# Shaping a minibinder for a Flavobacterium ATPase

A phenylalanine on one of the helices of this Flavobacterium ATPase sits amid a cluster of binder side chains. Starting there, the site runs across a patch of aromatic and aliphatic residues to a loop bearing a proline and an aspartate. A 67-residue minibinder covers it with its first and third helices.

Target sequence (possibly a single domain of the protein): MIKDLHSFVKISVPVCEVFPHFFTFNLLKVFEDLWYVPKFLSPTFKNNFSKPGTGDYIVYFDDDSTARYQLLTLKPDISFSTQINDFSSIRFIGLEFVECHFSFSEQGEVKTNIQLKCVFKLRSRFWGLLFKTLAIKKTHRNLDTFLIQTAKEYEQFSLIKNKNVL

Starting binder: ESEREREIYQADYDFLLFMARMQGDDDMIDRIERIARAGKSSDELWRELREAYRILRERYRERERRQ

Structure prediction before any mutation:
């Protein structure tokens, strides 16, 4: 069963300055505060997203569990997509994969529209209903908050740097 | 402040290295690694990383056009 979440932000930074920053966007940080059962501790991601040369490596959680991270597509300044799958933790027993699609569009060479689509593949209709009932709203809110906060922080950093170049 | 700035540059550095290695561009790998080691000012880092991405971006697009 598939559930899609969409998030969007617009910032006043050219796409070529934004895209590299968001490529290393640690989407797993969105999940640190999102346990579908409040009794589980949020994993801390210690990862090698910066590992060069491949789009396939292991993500480690602070509970000694793992997952597989895959880069699916990369089009510089346009889009990229990734998938996280093969979760070893029982916390993710109902989750087959999370797939993230980033799309960037430039408006007038000075603004970037960032669109994020997160696709959750649940293993059954039962797990899909549980996710929809218990987790989807907070997951969506955390996705929005993290995307917007990350983008606005980078926007302020970029503004400062472009002033200093003058 | 400086810790946040360092995280931002680390993300750019990691991405540029990823692109250079994906393309097998040893010259750009060496250039990016020199930028990271040089102890440059924040403004110099900003400019040099943006220029490196401009070069890698164009080389990536040329490679796609040949395919």
């Amino acid at each position: 069963m598939i559930k899609d979440l969409h998030s969007f932000v617009k910032i006043s930074v050219p796409v070529c300055e934004v895209f590299p920053h968001f490529f290393t966007f640690n989407l797993l940080k969105v999940f640190e505060d999102l346990w579908y059962v409040p009794k589980f501790l949020s994993p801390t991601f210690k990862n090698n997203f910066s590992k060069p040369g491949t789009g396939d490596y292991i993500v480690y959680f602070d509970d000694d569990s793992t997952a597989r991270y895959q880069l699916l597509t990369l089009k510089p300044d346009i889009s990229f997509s990734t998938q996280i799958n093969d979760f070893s933790s029982i916390r993710f027993i109902g989750l087959e994969f999370v797939e993230c699609h980033f799309s960037f569009s430039e408006q007038g060479e000075v603004k970037t529209n960032i669109q994020l689509k997160c696709v959750f593949k649940l293993r059954s209709r039962f797990w899909g209903l549980l996710f929809k009932t218990l987790a989807i709203k907070k997951t969506h809110r955390n996705l929005d908050t993290f995307l917007i906060q990350t983008a606005k922080e980078y926007e302020q950093f970029s503004l400062i740097k472009n002033k200093n170049v003058l | 402040e400086s810790e946040r700035e360092r995280e931002i540059y680390q993300a750019d550095y990691d991405f540029l290295l990823f692109m250079a290695r994906m393309q097998g561009d040893d010259d750009m790998i060496d250039r990016i690694e020199r930028i990271a080691r040089a102890g440059k000012s924040s403004d110099e880092l900003w400019r040099e990383l943006r220029e490196a991405y401009r070069i890698l971006r164009e080389r990536y697009r040329e490679r796609e056009r040949r395919q």

All structures and binding effects here are predictions, and they may be mistaken. Each round mutates the best design so far and is compared with it.

## The aromatic patches and the P76 loop

Round 1 makes F15D/W46L. The binder's F15 rests against the target's F19, P20 and F23, while W46 covers the target's Y154, S158, K161 and that phenylalanine, F157. Predicted binding is much weaker, and the pair is dropped. No reliable bound structure emerges. Burying a carboxylate among nonpolar groups is probably costly, and leucine offers less surface than tryptophan, but the two effects cannot be separated.

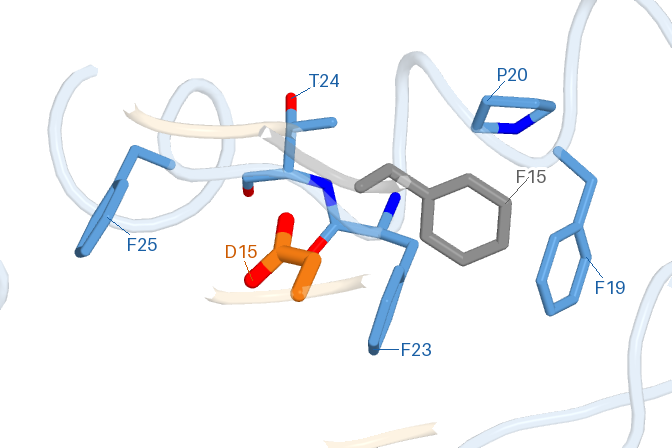
F15D beside target F19, P20, F23, T24 and F25, with the old side chain gray, the new one orange and target residues blue. Here and below, any dashes link polar atoms that lie close in one sampled model; only those that persist from model to model count as bonds in the text.

Round 2 tries R57K/Y60M. On the target's loop, R57 forms a salt bridge with D77, and Y60 touches P76 and hydrogen-bonds to the backbone of L74. Predicted binding is about the same, so the starting design stays. K57 keeps the salt bridge and both new residues contact P76, which may offset the lost hydrogen bond.

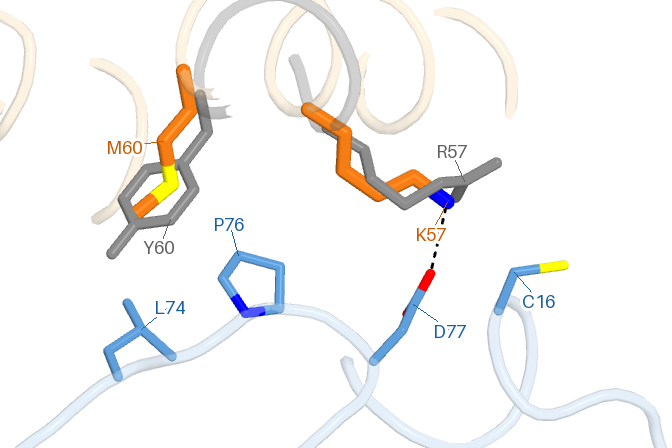
R57K/Y60M with target C16, L74, P76 and D77.

## Helix 1 along F157

Round 3 introduces E5R/Y9R. Both original residues lie against the target's F157, and E5 also pairs with its K161. Predicted binding hardly moves, and neither mutation is kept. R5 still touches F157, R9 makes no lasting contact, and the binder's S42 and D43 lose their bonds to K161. These polar links around K161 appear to be dispensable.

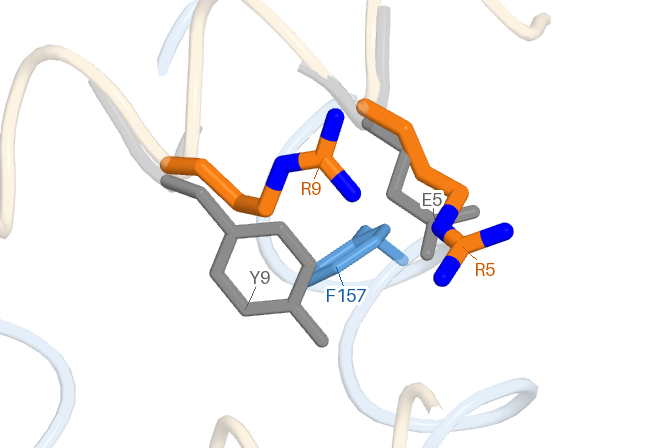
E5R/Y9R near target F157, with the old binder overlaid on the new pose.

Round 4 tests E5Y/Y9M/A11Y, revisiting those F157 neighbors and adding A11, which only grazes the target's P20, H21 and T24. The result is essentially unchanged predicted binding, and the starting design remains. Y5 and M9 both meet F157, while Y11 reaches the target's H21, T24 and F25, with a backbone hydrogen bond to T24. Links to K161 are lost again, perhaps cancelling any gain: added contact need not mean a better design.

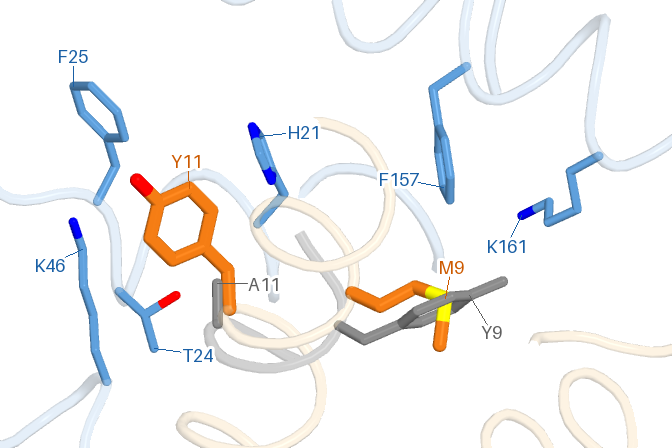
A11Y and Y9M with target H21, T24, F25, K46, F157 and K161.

## Helix 3, from D77 to V165

Round 5 makes R57K/R61Y, replacing two arginines that each form a salt bridge with the target's D77. Predicted binding is stronger, and this becomes the best design so far. K57 keeps the bridge and lies against P76 and D77. Y61 rests on P76 and hydrogen-bonds to its backbone. Because R57K also appeared in the neutral round 2, the tyrosine is the likelier contributor. Aromatic rings pair well with proline, and one positive partner may be enough for D77.

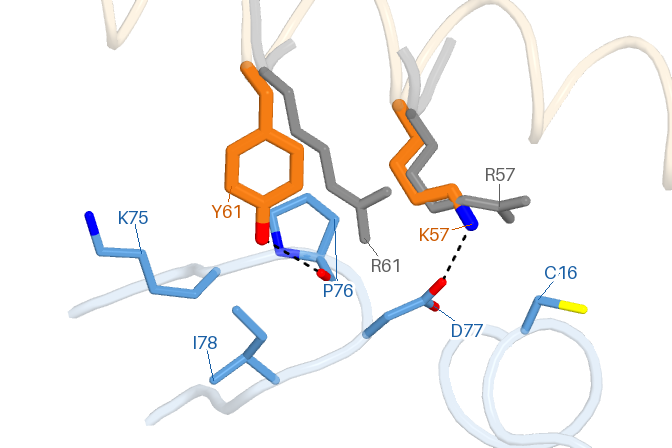
R57K/R61Y with target C16, K75, P76, D77 and I78.

Round 6 brings W46F/R47L. W46 now touches the target's E17, F157 and K161, whereas R47 has no stable partner. The pair gives stronger predicted binding and is carried forward. F46 retains those neighbors and adds the target's N162, L47 meets V165, and the binder's R50 hydrogen-bonds to N162. A smaller ring may fit more snugly, and leucine gives valine a nonpolar partner, so either could account for the gain.

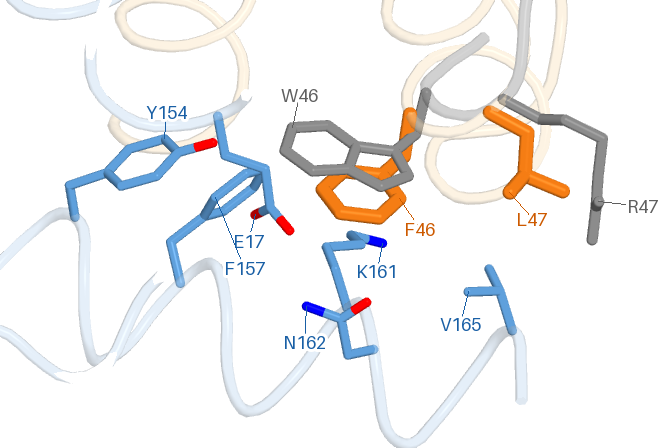
W46F/R47L with target E17, Y154, F157, K161, N162 and V165.

## The surface around F23

Round 7 combines F18D/M19E/F46P. The binder's F18 nestles among the target's F23, F49, G53, T54, G55 and L71. M19 touches P76, and F46 lies in its site beside F157. Predicted binding becomes far weaker, and the round 6 design stays. The complex can no longer be modelled with confidence. Each change is plausibly harmful, since two put charge on largely nonpolar surface and proline disrupts a helix's backbone hydrogen bonding.

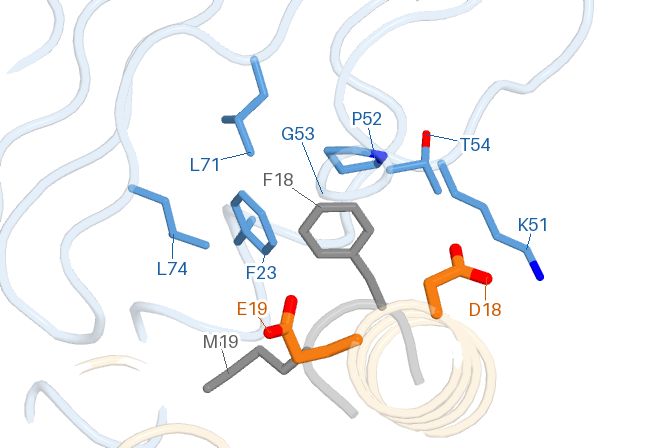
F18D and M19E with target F23, K51, P52, G53, T54, L71 and L74.

Round 8 tries E5K/F15S/F18Y. E5 contacts the target's F157 and K161, F15 covers its F19, P20 and F23, and F18 occupies the adjoining pocket. With weaker predicted binding, the set is discarded. K5 loses the salt bridge. S15 hydrogen-bonds to the backbone of P20 and T24 but leaves F19, and Y18 gains the target's Y57 while leaving G53 through G55. Position 5 has tolerated a positive charge before, so poorer packing at 15 or 18 is the likelier cause.

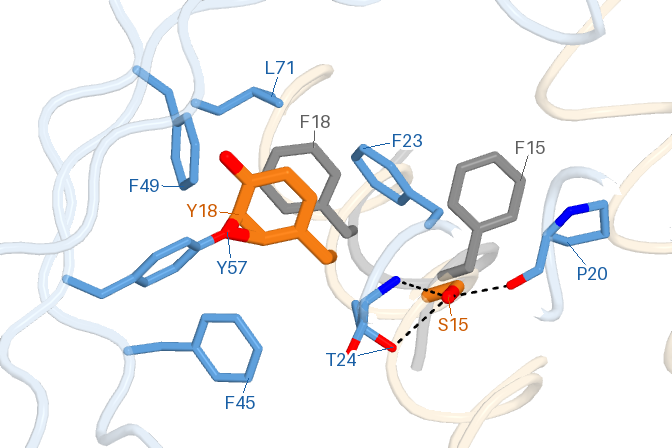
F18Y and F15S with target P20, F23, T24, F45, F49, Y57 and L71.

## The rim near E153 and T24

Round 9 makes R4L/A11G/K40Y. R4 forms a salt bridge with the target's E153, A11 brushes its P20, H21 and T24, and K40, in a binder loop, has no steady partner. Predicted binding comes out stronger, making this the best design so far. L4 leans on E153, G11 only skims T24, and Y40 still has no partner. Elsewhere, the binder's F18 gains the target's L74, and D43 gains N164. A subtle reseating may be responsible, but the mutated residues' own contacts do not explain the improvement.

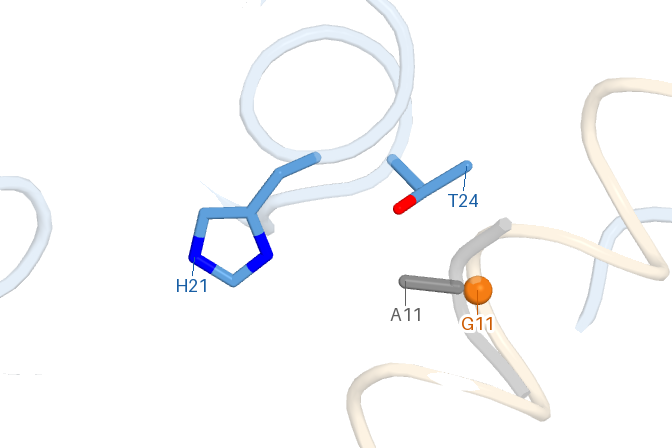
A11G with target H21 and T24.

## Around E17, P20 and D77

Round 10 tests R50L/Y61M. R50 forms a salt bridge with the target's E17 and a hydrogen bond with N162, while Y61 holds P76. The mutant has weaker predicted binding and is set aside. L50 touches E17 but can make neither polar bond, and M61 loses steady contact with the target. Both sites seem to favor side chains that combine packing with hydrogen bonding.

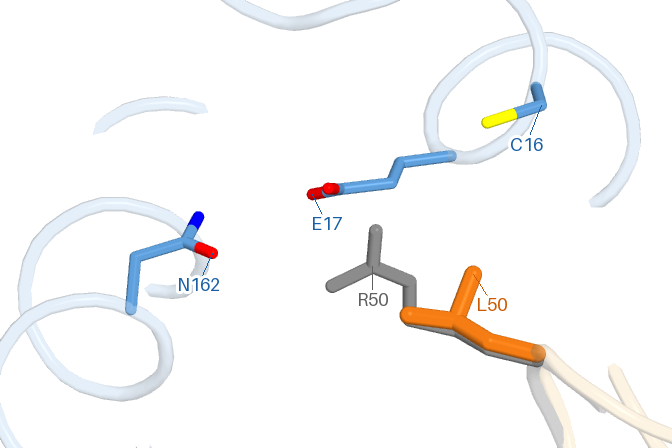
R50L with target C16, E17 and N162.

Round 11 introduces M19F/L47M/Y53I. M19 touches the target's P76 and L47 its V165. Y53 spans the target's C16, P20, P76 and D77, hydrogen-bonding to both the side chain and backbone of D77. Predicted binding is much weaker, so the round 9 design stands. The binder's new F19 and M47 keep their predecessors' partners, with the former adding L74, but I53 retains only P20. That points to the missing tyrosine, whose reach and hydroxyl isoleucine lacks, although it is not tested alone.

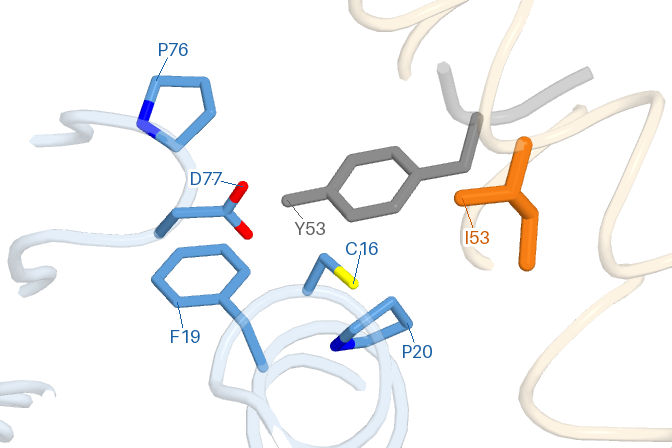
Y53I with target C16, F19, P20, P76 and D77.

Round 12 makes F15M/L17Q/R50N. F15 sits on the target's F19, P20 and F23, L17 has no lasting contact, and R50 bonds to the target's E17 and N162. Weaker predicted binding rules the set out. M15 keeps the patch and adds L74, Q17 remains without a partner, and N50 bonds to the target's H21 instead. The binder shifts, and its F18 loses F23. Asparagine is short and uncharged, so losing the E17 salt bridge may contribute, as in round 10.

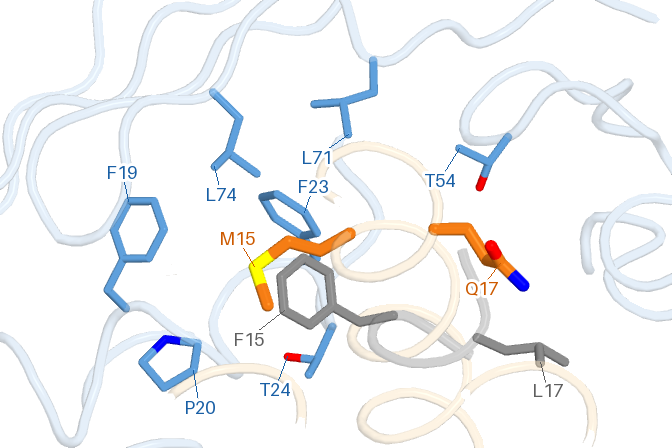
F15M and L17Q with target F19, P20, F23, T24, T54, L71 and L74.

Round 13 tries K57H/Y60R. K57 pairs with the target's D77 and touches P76, while Y60 contacts P76 and the backbone of L74. Here predicted binding is far weaker, and both mutations are dropped. H57 scarcely reaches D77, and R60 takes over the salt bridge but loses the backbone bond. Losing that bond was tolerated in round 2, so the likelier problems are the shorter, mostly neutral histidine or a charge at position 60.

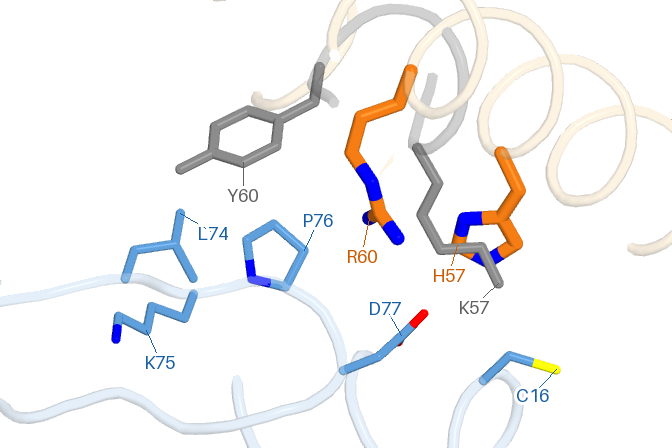
Y60R/K57H with target C16, L74, K75, P76 and D77.

## The F49 pocket and the flanks of F157

Round 14 combines I8V/F18D/D43G. I8 contacts the target's H21, Y154 and F157, and F18 fills the pocket lined by F23, F49, L71 and L74. D43 pairs with the target's K161 and touches N164 and V165. The outcome is much weaker predicted binding, and nothing is kept. V8 loses only H21, G43 loses its contacts, and D18 all but vacates the pocket. F18D, shared with round 7, is the main suspect, though glycine may also loosen helix 3.

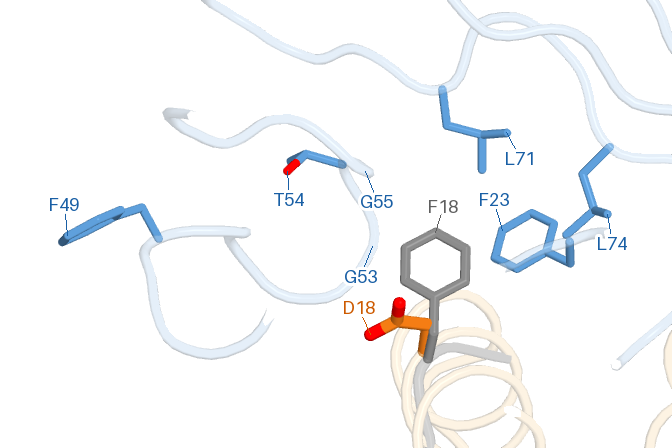
F18D with target F23, F49, G53, T54, G55, L71 and L74.

Round 15 tests E5Y/Y61L. E5 contacts the target's F157 and K161, and Y61 packs and hydrogen-bonds at P76. Predicted binding turns out far weaker, leaving the round 9 design in place. Y5 touches F157 and I160, several links to K161 disappear, and L61 has no steady contact. Round 4 tolerated E5Y and similar losses at K161, so suspicion falls on position 61, where leucine, like methionine, fails to engage the loop.

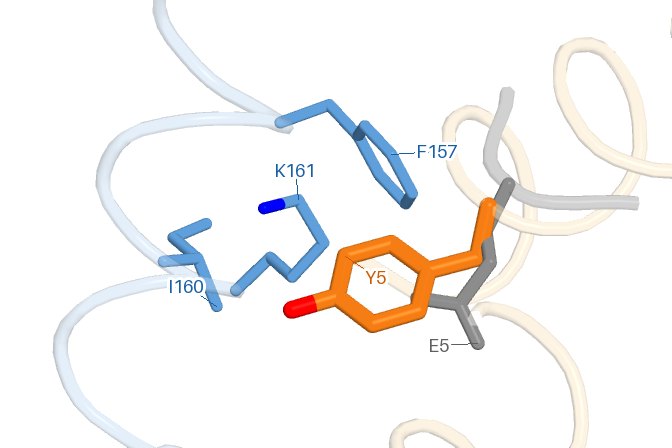
E5Y with target F157, I160 and K161.

Round 16 makes D12K/F46Y. D12 lightly brushes the target's P20 and H21, while F46 contacts its E17, F157, K161, N162 and V165. Predicted binding stays level, and the pair is not adopted. K12 forms a salt bridge with E17 and a hydrogen bond with Y154, and Y46 also bonds to E17. The new bonds may merely repay the cost of shedding water, or balance contacts lost at the target's K161, N162 and N164.

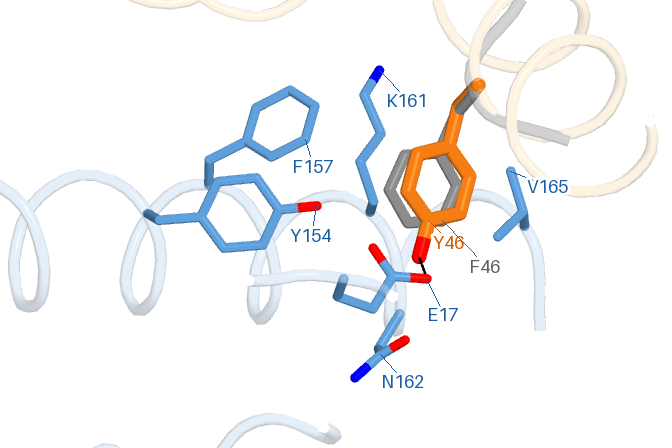
F46Y with target E17, Y154, F157, K161, N162 and V165.

## The whole interface

The best design overall comes from round 9 and carries R4L/A11G/K40Y/W46F/R47L/R57K/R61Y. Its predicted binding is much stronger than the starting binder's, and its interface is modelled with confidence.

Final binder: ESELEREIYQGDYDFLLFMARMQGDDDMIDRIERIARAGYSSDELFLELREAYRILKERYYERERRQ

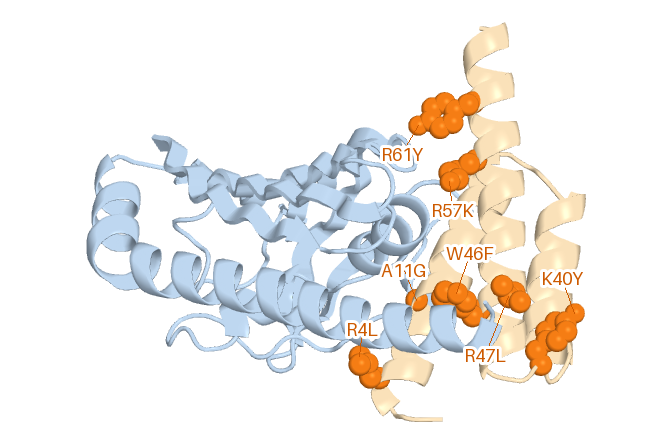
The final complex, with the target pale blue, the binder pale orange and side chains that differ from the start shown as orange spheres.

Because every round changes several residues, the preferences at individual positions are inferences. On helix 1, the predictions favor phenylalanines at binder positions 15 and 18, covering the nonpolar surface around the target's F23. On helix 3, they favor an aromatic ring at 46 beside the target's F157, a nonpolar neighbor at 47 for V165, and arginine at 50 for E17. The target's P76 and D77 are best served by tyrosines at binder positions 53 and 61, with lysine or arginine at 57. Binder positions 5 and 9 appear more forgiving.

The predictions disfavor acidic or small polar residues in place of the helix 1 phenylalanines, proline within helix 3, and aliphatic replacements for the binder's R50, Y53 or Y61. They also warn against giving up the positive charge at 57.